# Nanobody edits against a DUF1289 protein

The target is a DUF1289 domain-containing protein from Rhodobacterales.

Target sequence: MGKLPSPCIDVCKYKRAGHCIACSMTKPQKKAFKQIKVAEQRAGFVQLVMAQQAVMGKFPAWPEVYARKCRKKGVAPPDLPEG

Starting nanobody, numbered sequentially along the chain: QVQLVESGGGMVQPGGSLRLSCAASGFSLSKYVMSWVRRAPGKGPEWVSTILQRGNFTSYADSVKGRFTISRDNAKNTLYLQMNSLKPEDTALYYCARLSRSGGGGIRVHWGQGTQVTVSS

Structure prediction before any mutation:
Amino acid sequence: MGKLPSPCIDVCKYKRAGHCIACSMTKPQKKAFKQIKVAEQRAGFVQLVMAQQAVMGKFPAWPEVYARKCRKKGVAPPDLPEG
Amino acid sequence: QVQLVESGGGMVQPGGSLRLSCAASGFSLSKYVMSWVRRAPGKGPEWVSTILQRGNFTSYADSVKGRFTISRDNAKNTLYLQMNSLKPEDTALYYCARLSRSGGGGIRVHWGQGTQVTVSS
Repeated sequence: MGKLPSPCIDVCKYKRAGHCIACSMTKPQKKAFKQIKVAEQRAGFVQLVMAQQAVMGKFPAWPEVYARKCRKKGVAPPDLPEG
Repeated sequence: QVQLVESGGGMVQPGGSLRLSCAASGFSLSKYVMSWVRRAPGKGPEWVSTILQRGNFTSYADSVKGRFTISRDNAKNTLYLQMNSLKPEDTALYYCARLSRSGGGGIRVHWGQGTQVTVSS
């Protein structure tokens, strides 16, 4: 079974108060994701990043680029609860 | 209906502490990703902290790491932000935010009204 890939989509411009304009991660968050091996924890981290994007500013291409990364790994992007 | 009510703000001197509360009604807090967000005068929103549904994953903005702690009490349906070692740059209107999926793949944010934190000598 494939693992969720990093939320990073190789834009890496940290111009929103230390957050990447695309994925919304800070540099420490990007490094922290690399250390997470448990699937539930990786999915949770991506949900945190999606929450940050909603607050800090959206990058229109991120959802499709990340979905392509997930398809390449044979997984689906994590979802947020309906509401 | 979904409601979020923040409280616990106030005026405090640098180095002081405050504990913010966000009382949730109309939904179960434990089912949602929750965040604290702040807006300083004349600035846009700044993400402060996020906690996942299970509470085992938390994340903090670099500017608050080691000083702020996000937590939840599911029995009281309440989210908390413990703020220690407060600095003038922490002065802002603080909101809790519930994040959910909207139709069409979008993300919906429900906001509270905010509670003012003022850190000044």

All structures and effects on binding here are a model's predictions, presumably reasonable but not measured.

## Round 1: G103S

Gly103, in the binder's CDR3 loop, has no steady contact with the target. If the budget covers only variants predicted to improve binding, does G103S qualify?

Result: It doesn't; predicted binding is flat. Serine finds no partner either, which probably explains the tie, although binder Arg54 loses its salt bridge to target Glu40. The starting design remains the incumbent, the best so far.

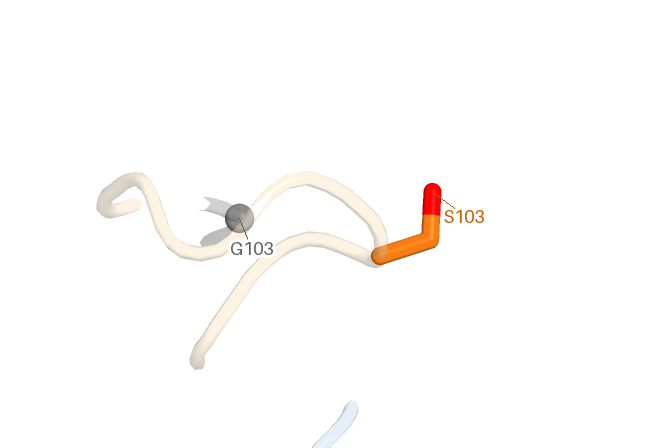
G103S, with the old binder laid onto the new pose: old side chain gray, new orange, and target residues blue, though none is near enough to draw here. Throughout, dashed lines are the polar contacts of just the one model drawn; some don't hold up in repeat predictions, and the text doesn't count them.

## Round 2: F57V

Phe57, in the binder's CDR2, rests against Gly44 and Leu48 on a target helix. How does F57V change predicted affinity?

Result: It probably lowers it. The variant has no reliable pose, so its contacts are unknown. Glycine leaves room on a helix surface for a broad ring, and valine may be too short to fill it.

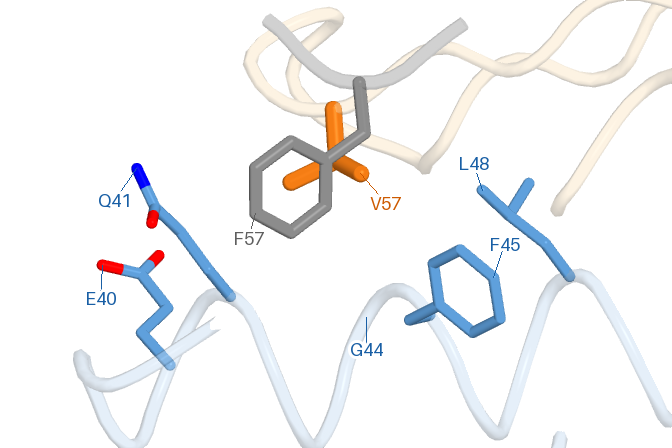
F57V beside target Glu40, Gln41, Gly44, Phe45 and Leu48.

## Round 3: F57Y

Tyrosine adds a hydroxyl to the same binder ring over target Gly44 and Leu48. Is the F57Y variant predicted to be a stronger binder?

Result: No, it is predicted to be far weaker, and it cannot be placed with confidence. An aromatic ring alone seems insufficient; the hydroxyl may crowd the helix or be buried without a partner.

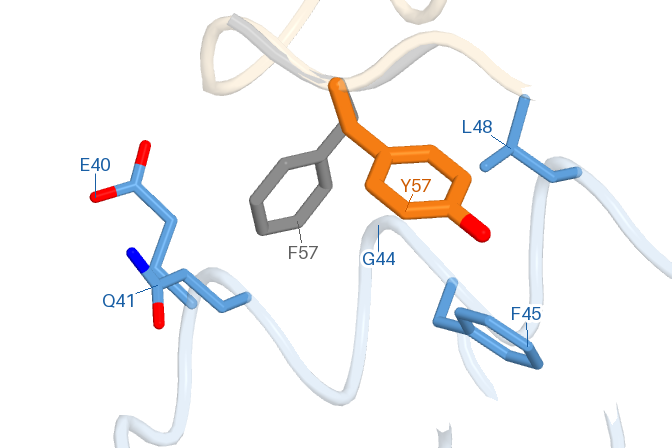
F57Y laid onto the incumbent's pose, near target Gly44, Phe45 and Leu48.

## Round 4: K31I

Lys31, in the binder's CDR1, only grazes target Pro81. Does K31I earn a place in a budget reserved for predicted gains?

Result: It doesn't; modelled binding is level. Isoleucine also just brushes the proline, so the added hydrophobic surface probably stays exposed.

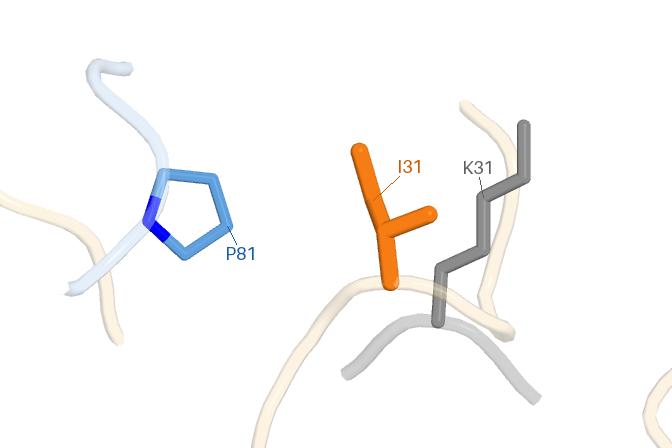
K31I beside target Pro81.

## Round 5: S59N

Ser59, in the binder's CDR2, hydrogen-bonds to target Gln29. What does S59N do to computed affinity?

Result: It probably leaves it unchanged. Asparagine trades that bond for packing against target Leu48. Binder Leu52 also reaches target Gln47, while binder Ser100 leaves target Gly83. These gains and losses may cancel.

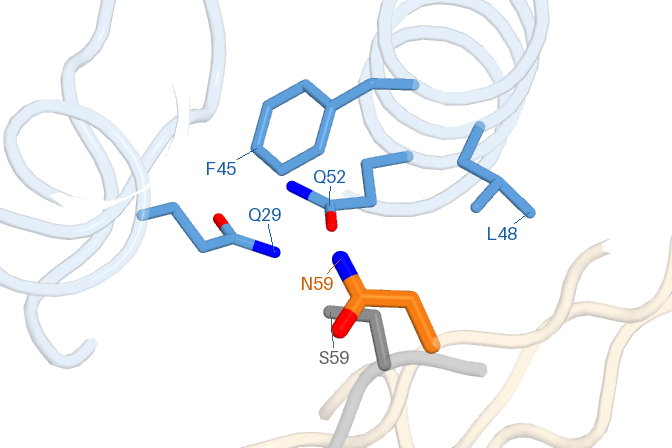
S59N among target Gln29, Phe45, Leu48 and Gln52.

## Round 6: S100Q

Ser100, in the binder's CDR3, sits against Gly83 at the end of the target's tail. Is the S100Q variant expected to bind more strongly?

Result: No, it is expected to bind about as well. Glutamine holds no steady contact, and binder Arg101 loses its backbone hydrogen bond to target Pro81. New packing by binder Lys31, Trp47 and Gln53 may compensate.

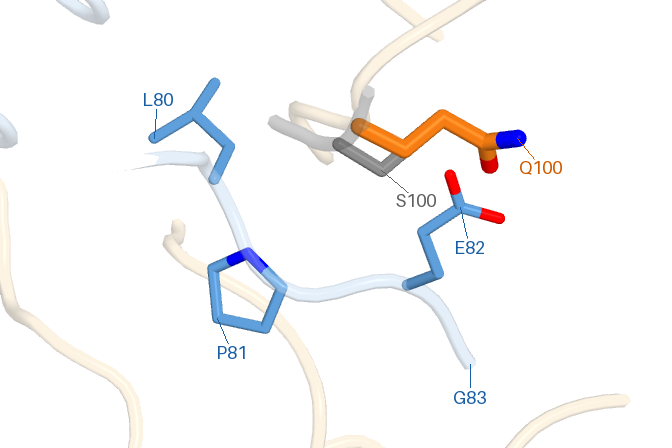
S100Q beside target Leu80, Pro81, Glu82 and Gly83.

## Round 7: L99I

Leu99, in the binder's CDR3, touches Ala51 on a target helix. With funds only for predicted improvements, does L99I qualify?

Result: It qualifies; predicted binding goes up, and L99I enters the incumbent. Ile99 meets both Ala51 and Ala54 of the target, so branching nearer the backbone may fit these small side chains better. Binder Trp47, Leu52 and Gln53 gain contacts with target Val55, Gln47 and Pro81, respectively. Binder Arg54 loses its salt bridge, and binder Arg101 its packing against target Asp79.

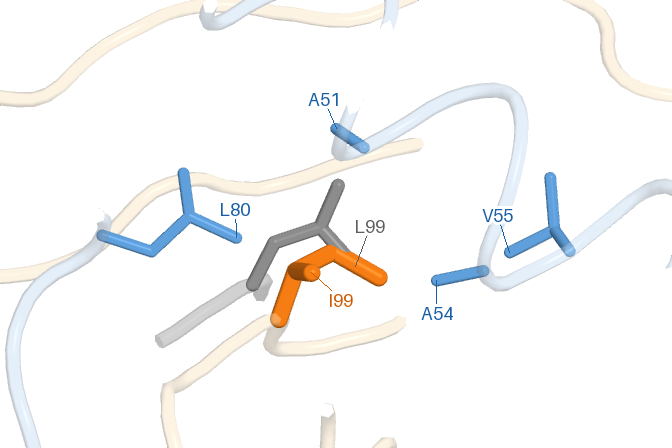
L99I among target Ala51, Ala54, Val55 and Leu80.

## Round 8: S100V

Binder Ser100 still lies against target Gly83 in the new incumbent. How does S100V change modelled affinity?

Result: It probably lowers it. Valine keeps that contact, while binder Gln53 leaves target Pro81 and binder Phe57 picks up target Leu48. The contacts give no clear cause; a side chain branched so near the backbone may strain the loop.

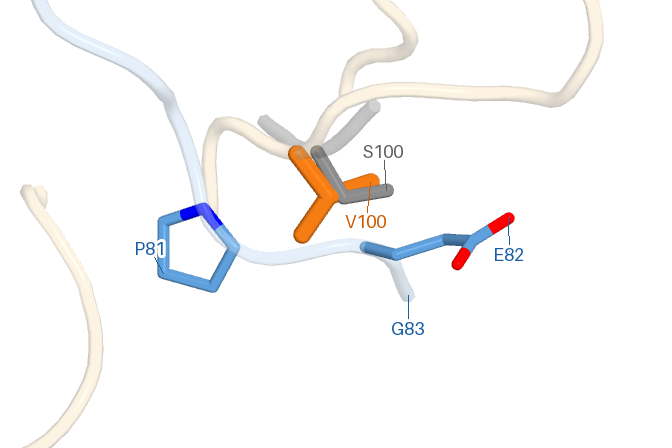
S100V beside target Pro81, Glu82 and Gly83.

## Round 9: I99N

Binder Ile99 covers target Ala51 and Ala54, and asparagine is a polar residue of similar size. Is the I99N variant a stronger binder in the prediction?

Result: No, it comes out far weaker, with no dependable pose. The alanine methyl groups cannot replace the hydrogen bonds an amide makes with water, so burying one here is probably costly.

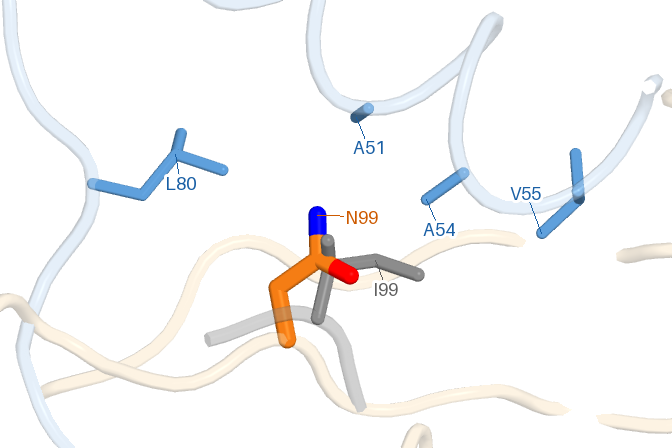
I99N laid onto the incumbent's pose, near target Ala51, Ala54, Val55 and Leu80.

## Round 10: F57R

In the incumbent, binder Phe57 lies along target Glu40, Gln41 and Gly44. Does F57R make the cut if only predicted gains are funded?

Result: It doesn't; predicted binding falls steeply, and the pose is uncertain. Arginine could in principle pair with the glutamate, but with valine and tyrosine also losing, this site appears to prefer a wholly nonpolar ring.

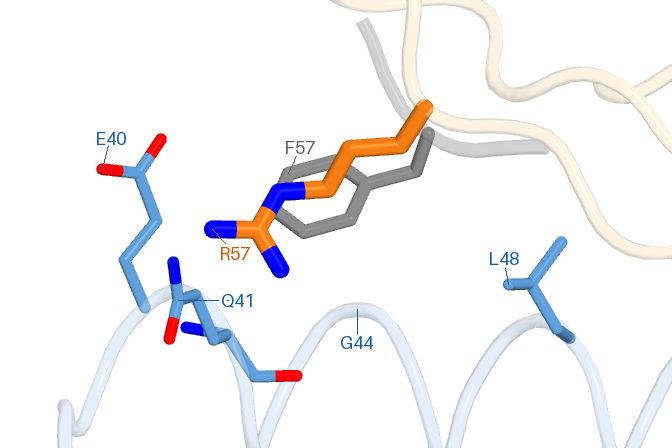
F57R laid onto the incumbent's pose, near target Glu40, Gln41, Gly44 and Leu48.

## Round 11: V33P

Val33, in the binder's CDR1, makes only glancing contact with target Ala51, Leu80 and Pro81. How does V33P affect predicted affinity?

Result: It probably raises it, and V33P joins L99I in the incumbent. Pro33 settles against target Pro81, while binder Phe57 and Arg101 regain packing with target Leu48 and Asp79, respectively. Proline may help both by offering a compact nonpolar ring and by stiffening the binder's backbone.

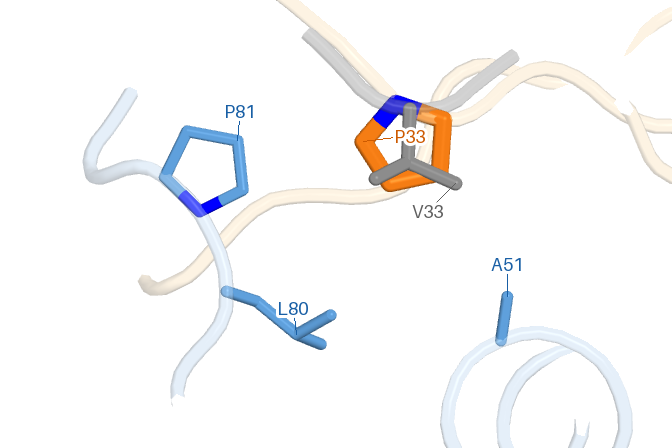
V33P beside target Ala51, Leu80 and Pro81.

## Round 12: R98D

Arg98, at the base of the binder's CDR3, only skims target Gly83. Is the charge-reversed R98D variant predicted to bind more tightly?

Result: No, predicted binding is far weaker, and no trustworthy pose emerges. So faint a contact does not explain the drop. Arginine may support the loop's shape, or aspartate may be repelled by the target's acidic tail.

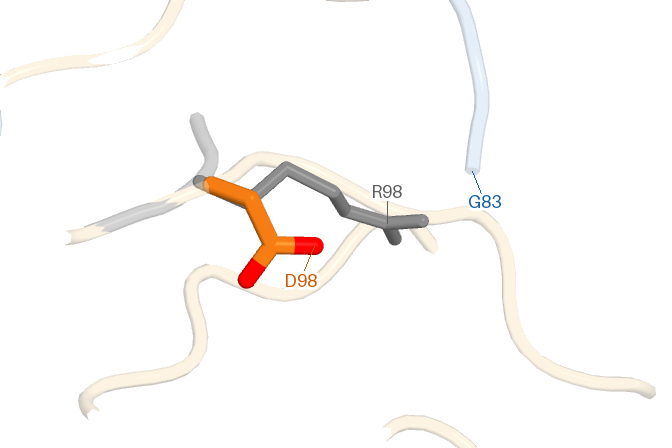
R98D laid onto the incumbent's pose, near target Gly83.

## Round 13: R101H

Arg101, in the binder's CDR3, lies against target Asp79 and forms a salt bridge with it. Its backbone hydrogen-bonds to the backbones of target Pro81 and Gly83. Does R101H qualify for a budget limited to better predicted binders?

Result: It doesn't; computed binding drops sharply. Histidine keeps the backbone bonds but exchanges target Asp79 for Leu80 and Glu82. Binder Phe57 and Ile99 lose some packing, Ile107 gains some, and Ser100 loses its hydrogen bond to target Gly83. The ring may unsettle the surrounding fit, though the contacts do not clearly explain so large a fall.

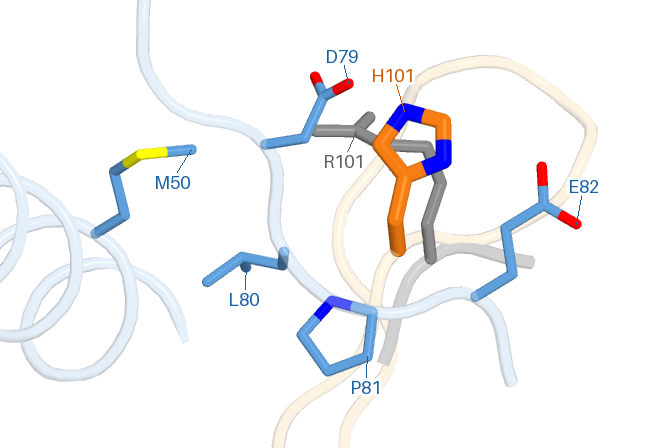
R101H among target Met50, Asp79, Leu80, Pro81 and Glu82.

## Round 14: V109H

Val109, in the binder's CDR3, rests on target Ala54. How does V109H change expected affinity?

Result: It probably lowers it. Histidine hydrogen-bonds to that alanine's backbone, and binder Arg101 gains contacts along the target's tail. However, binder Phe57 leaves target Leu48, binder Ile99 leaves target Val55, and binder Ser100 loses its bond to target Gly83. The new interactions seem not to repay the disturbed nonpolar packing.

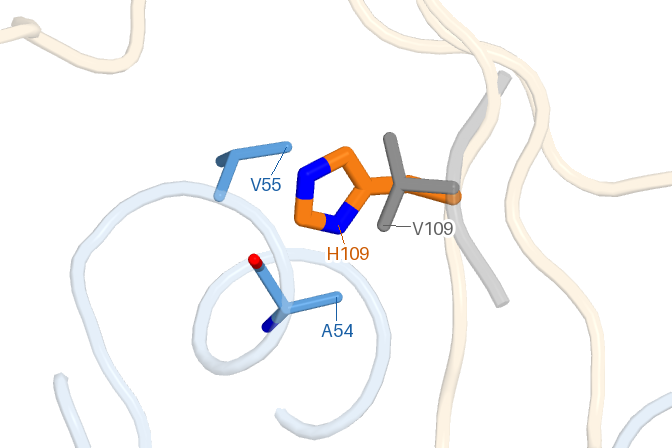
V109H beside target Ala54 and Val55.

## Round 15: I107L

Ile107, in the binder's CDR3, touches target Leu80 and makes a backbone hydrogen bond to target Lys58. Is the I107L variant modelled as a stronger binder?

Result: Yes, it is modelled as stronger, and I107L is carried forward. Leucine keeps both contacts and adds target Ala54, so its shape may better span the target's helix and tail. Binder Pro33 and Val109 reach target Leu80 and Val55, respectively, and binder Arg54 hydrogen-bonds to target Gln47. Binder Arg101 loses packing against target Asp79.

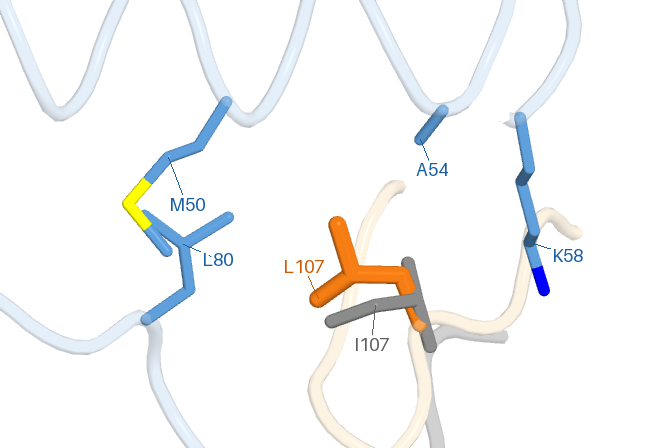
I107L among target Met50, Ala54, Lys58 and Leu80.

## Round 16: R101S

Binder Arg101 now has a salt bridge to target Asp79, packing against Glu82, and backbone bonds to Pro81 and Gly83 of the same tail. If only predicted gains are worth paying for, does R101S qualify?

Result: It doesn't; predicted binding is flat, so arginine stays. Serine gives up the salt bridge and keeps the rest. The bridge therefore looks dispensable, and histidine's penalty more likely comes from its ring than from the missing charge.

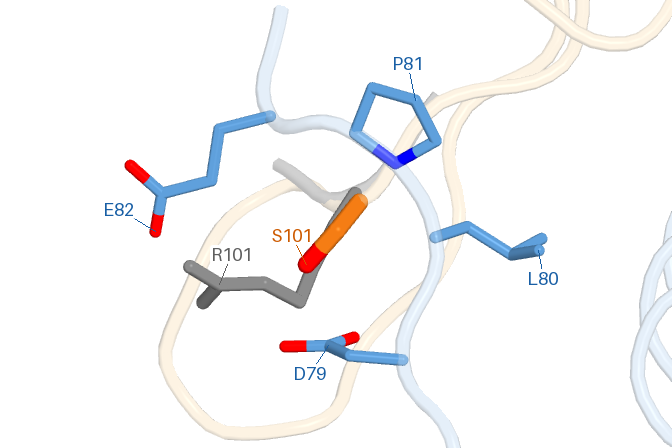
R101S beside target Asp79, Leu80, Pro81 and Glu82.

## Round 17: T58I

Thr58, in the binder's CDR2, scarcely reaches target Leu48. How does T58I alter computed affinity?

Result: It probably leaves it unchanged, and the incumbent stands. Isoleucine is just as peripheral, so it presumably buries little extra surface. Binder Arg54 loses its salt bridge to target Glu40 at no evident cost.

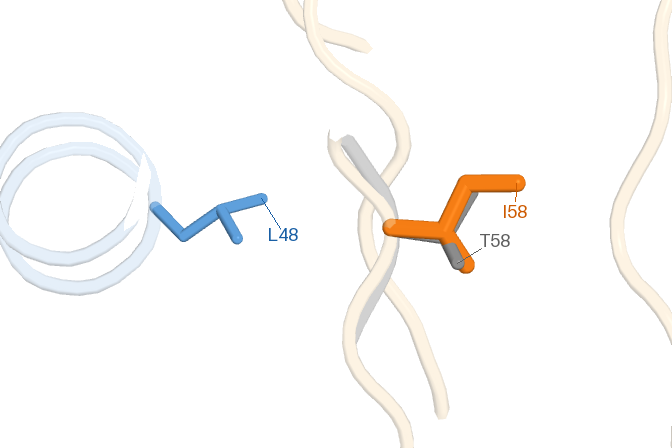
T58I beside target Leu48.

## Round 18: R54K

Arg54, in the binder's CDR2, forms a salt bridge with target Glu40 and a hydrogen bond with target Gln47. Is the R54K variant predicted to be a stronger binder?

Result: No, it is predicted to bind about as well, and the edit is not kept. Lysine makes no lasting contact, suggesting that arginine's polar links add little, perhaps because water competes for them.

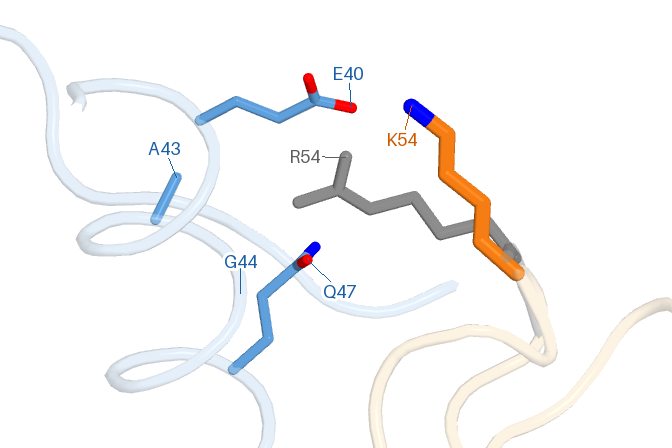
R54K near target Glu40, Ala43, Gly44 and Gln47.

## V33P+L99I+I107L and what the target wants

The best design of the series carries V33P+L99I+I107L. It has a confidently modelled interface and is predicted to bind far better than the start.

Final sequence: QVQLVESGGGMVQPGGSLRLSCAASGFSLSKYPMSWVRRAPGKGPEWVSTILQRGNFTSYADSVKGRFTISRDNAKNTLYLQMNSLKPEDTALYYCARISRSGGGGLRVHWGQGTQVTVSS

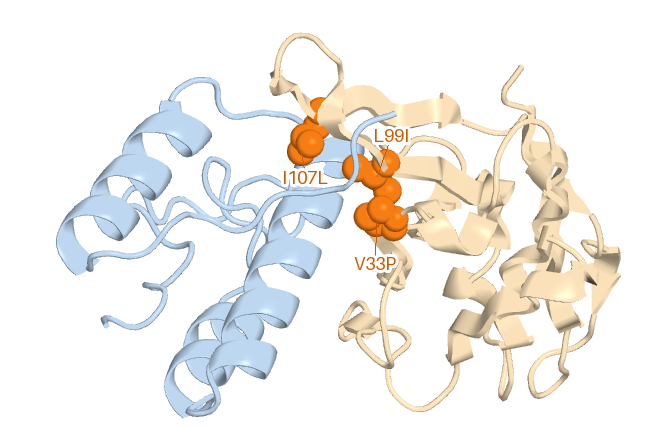
The final complex, target pale blue and binder pale orange, with the V33P+L99I+I107L side chains as orange spheres.

Along the target's helix, the predictions favor nonpolar side chains of particular shapes: binder Phe57 over target Gly44, and binder Ile99, Leu107 and Val109 around target Ala51, Ala54 and Val55. Branching matters, with isoleucine preferred at 99 and leucine at 107. Binder Val37, Thr50, Leu52, Trp47 and Trp111 also line this helix, though no round tests them.

At the target's tail, the predictions favor binder Pro33 against target Leu80 and Pro81. Binder position 101 pairs with the tail's backbone and accepts arginine or serine. The salt bridges from binder Arg54 and Arg101 each appear optional, and the edits tried at binder positions 31, 58, 59 and 103 make little difference.

In the binder, the predictions weigh most heavily against tyrosine or arginine at 57, aspartate at 98, asparagine at 99 and histidine at 101. They also disfavor valine at 57 or 100 and histidine at 109.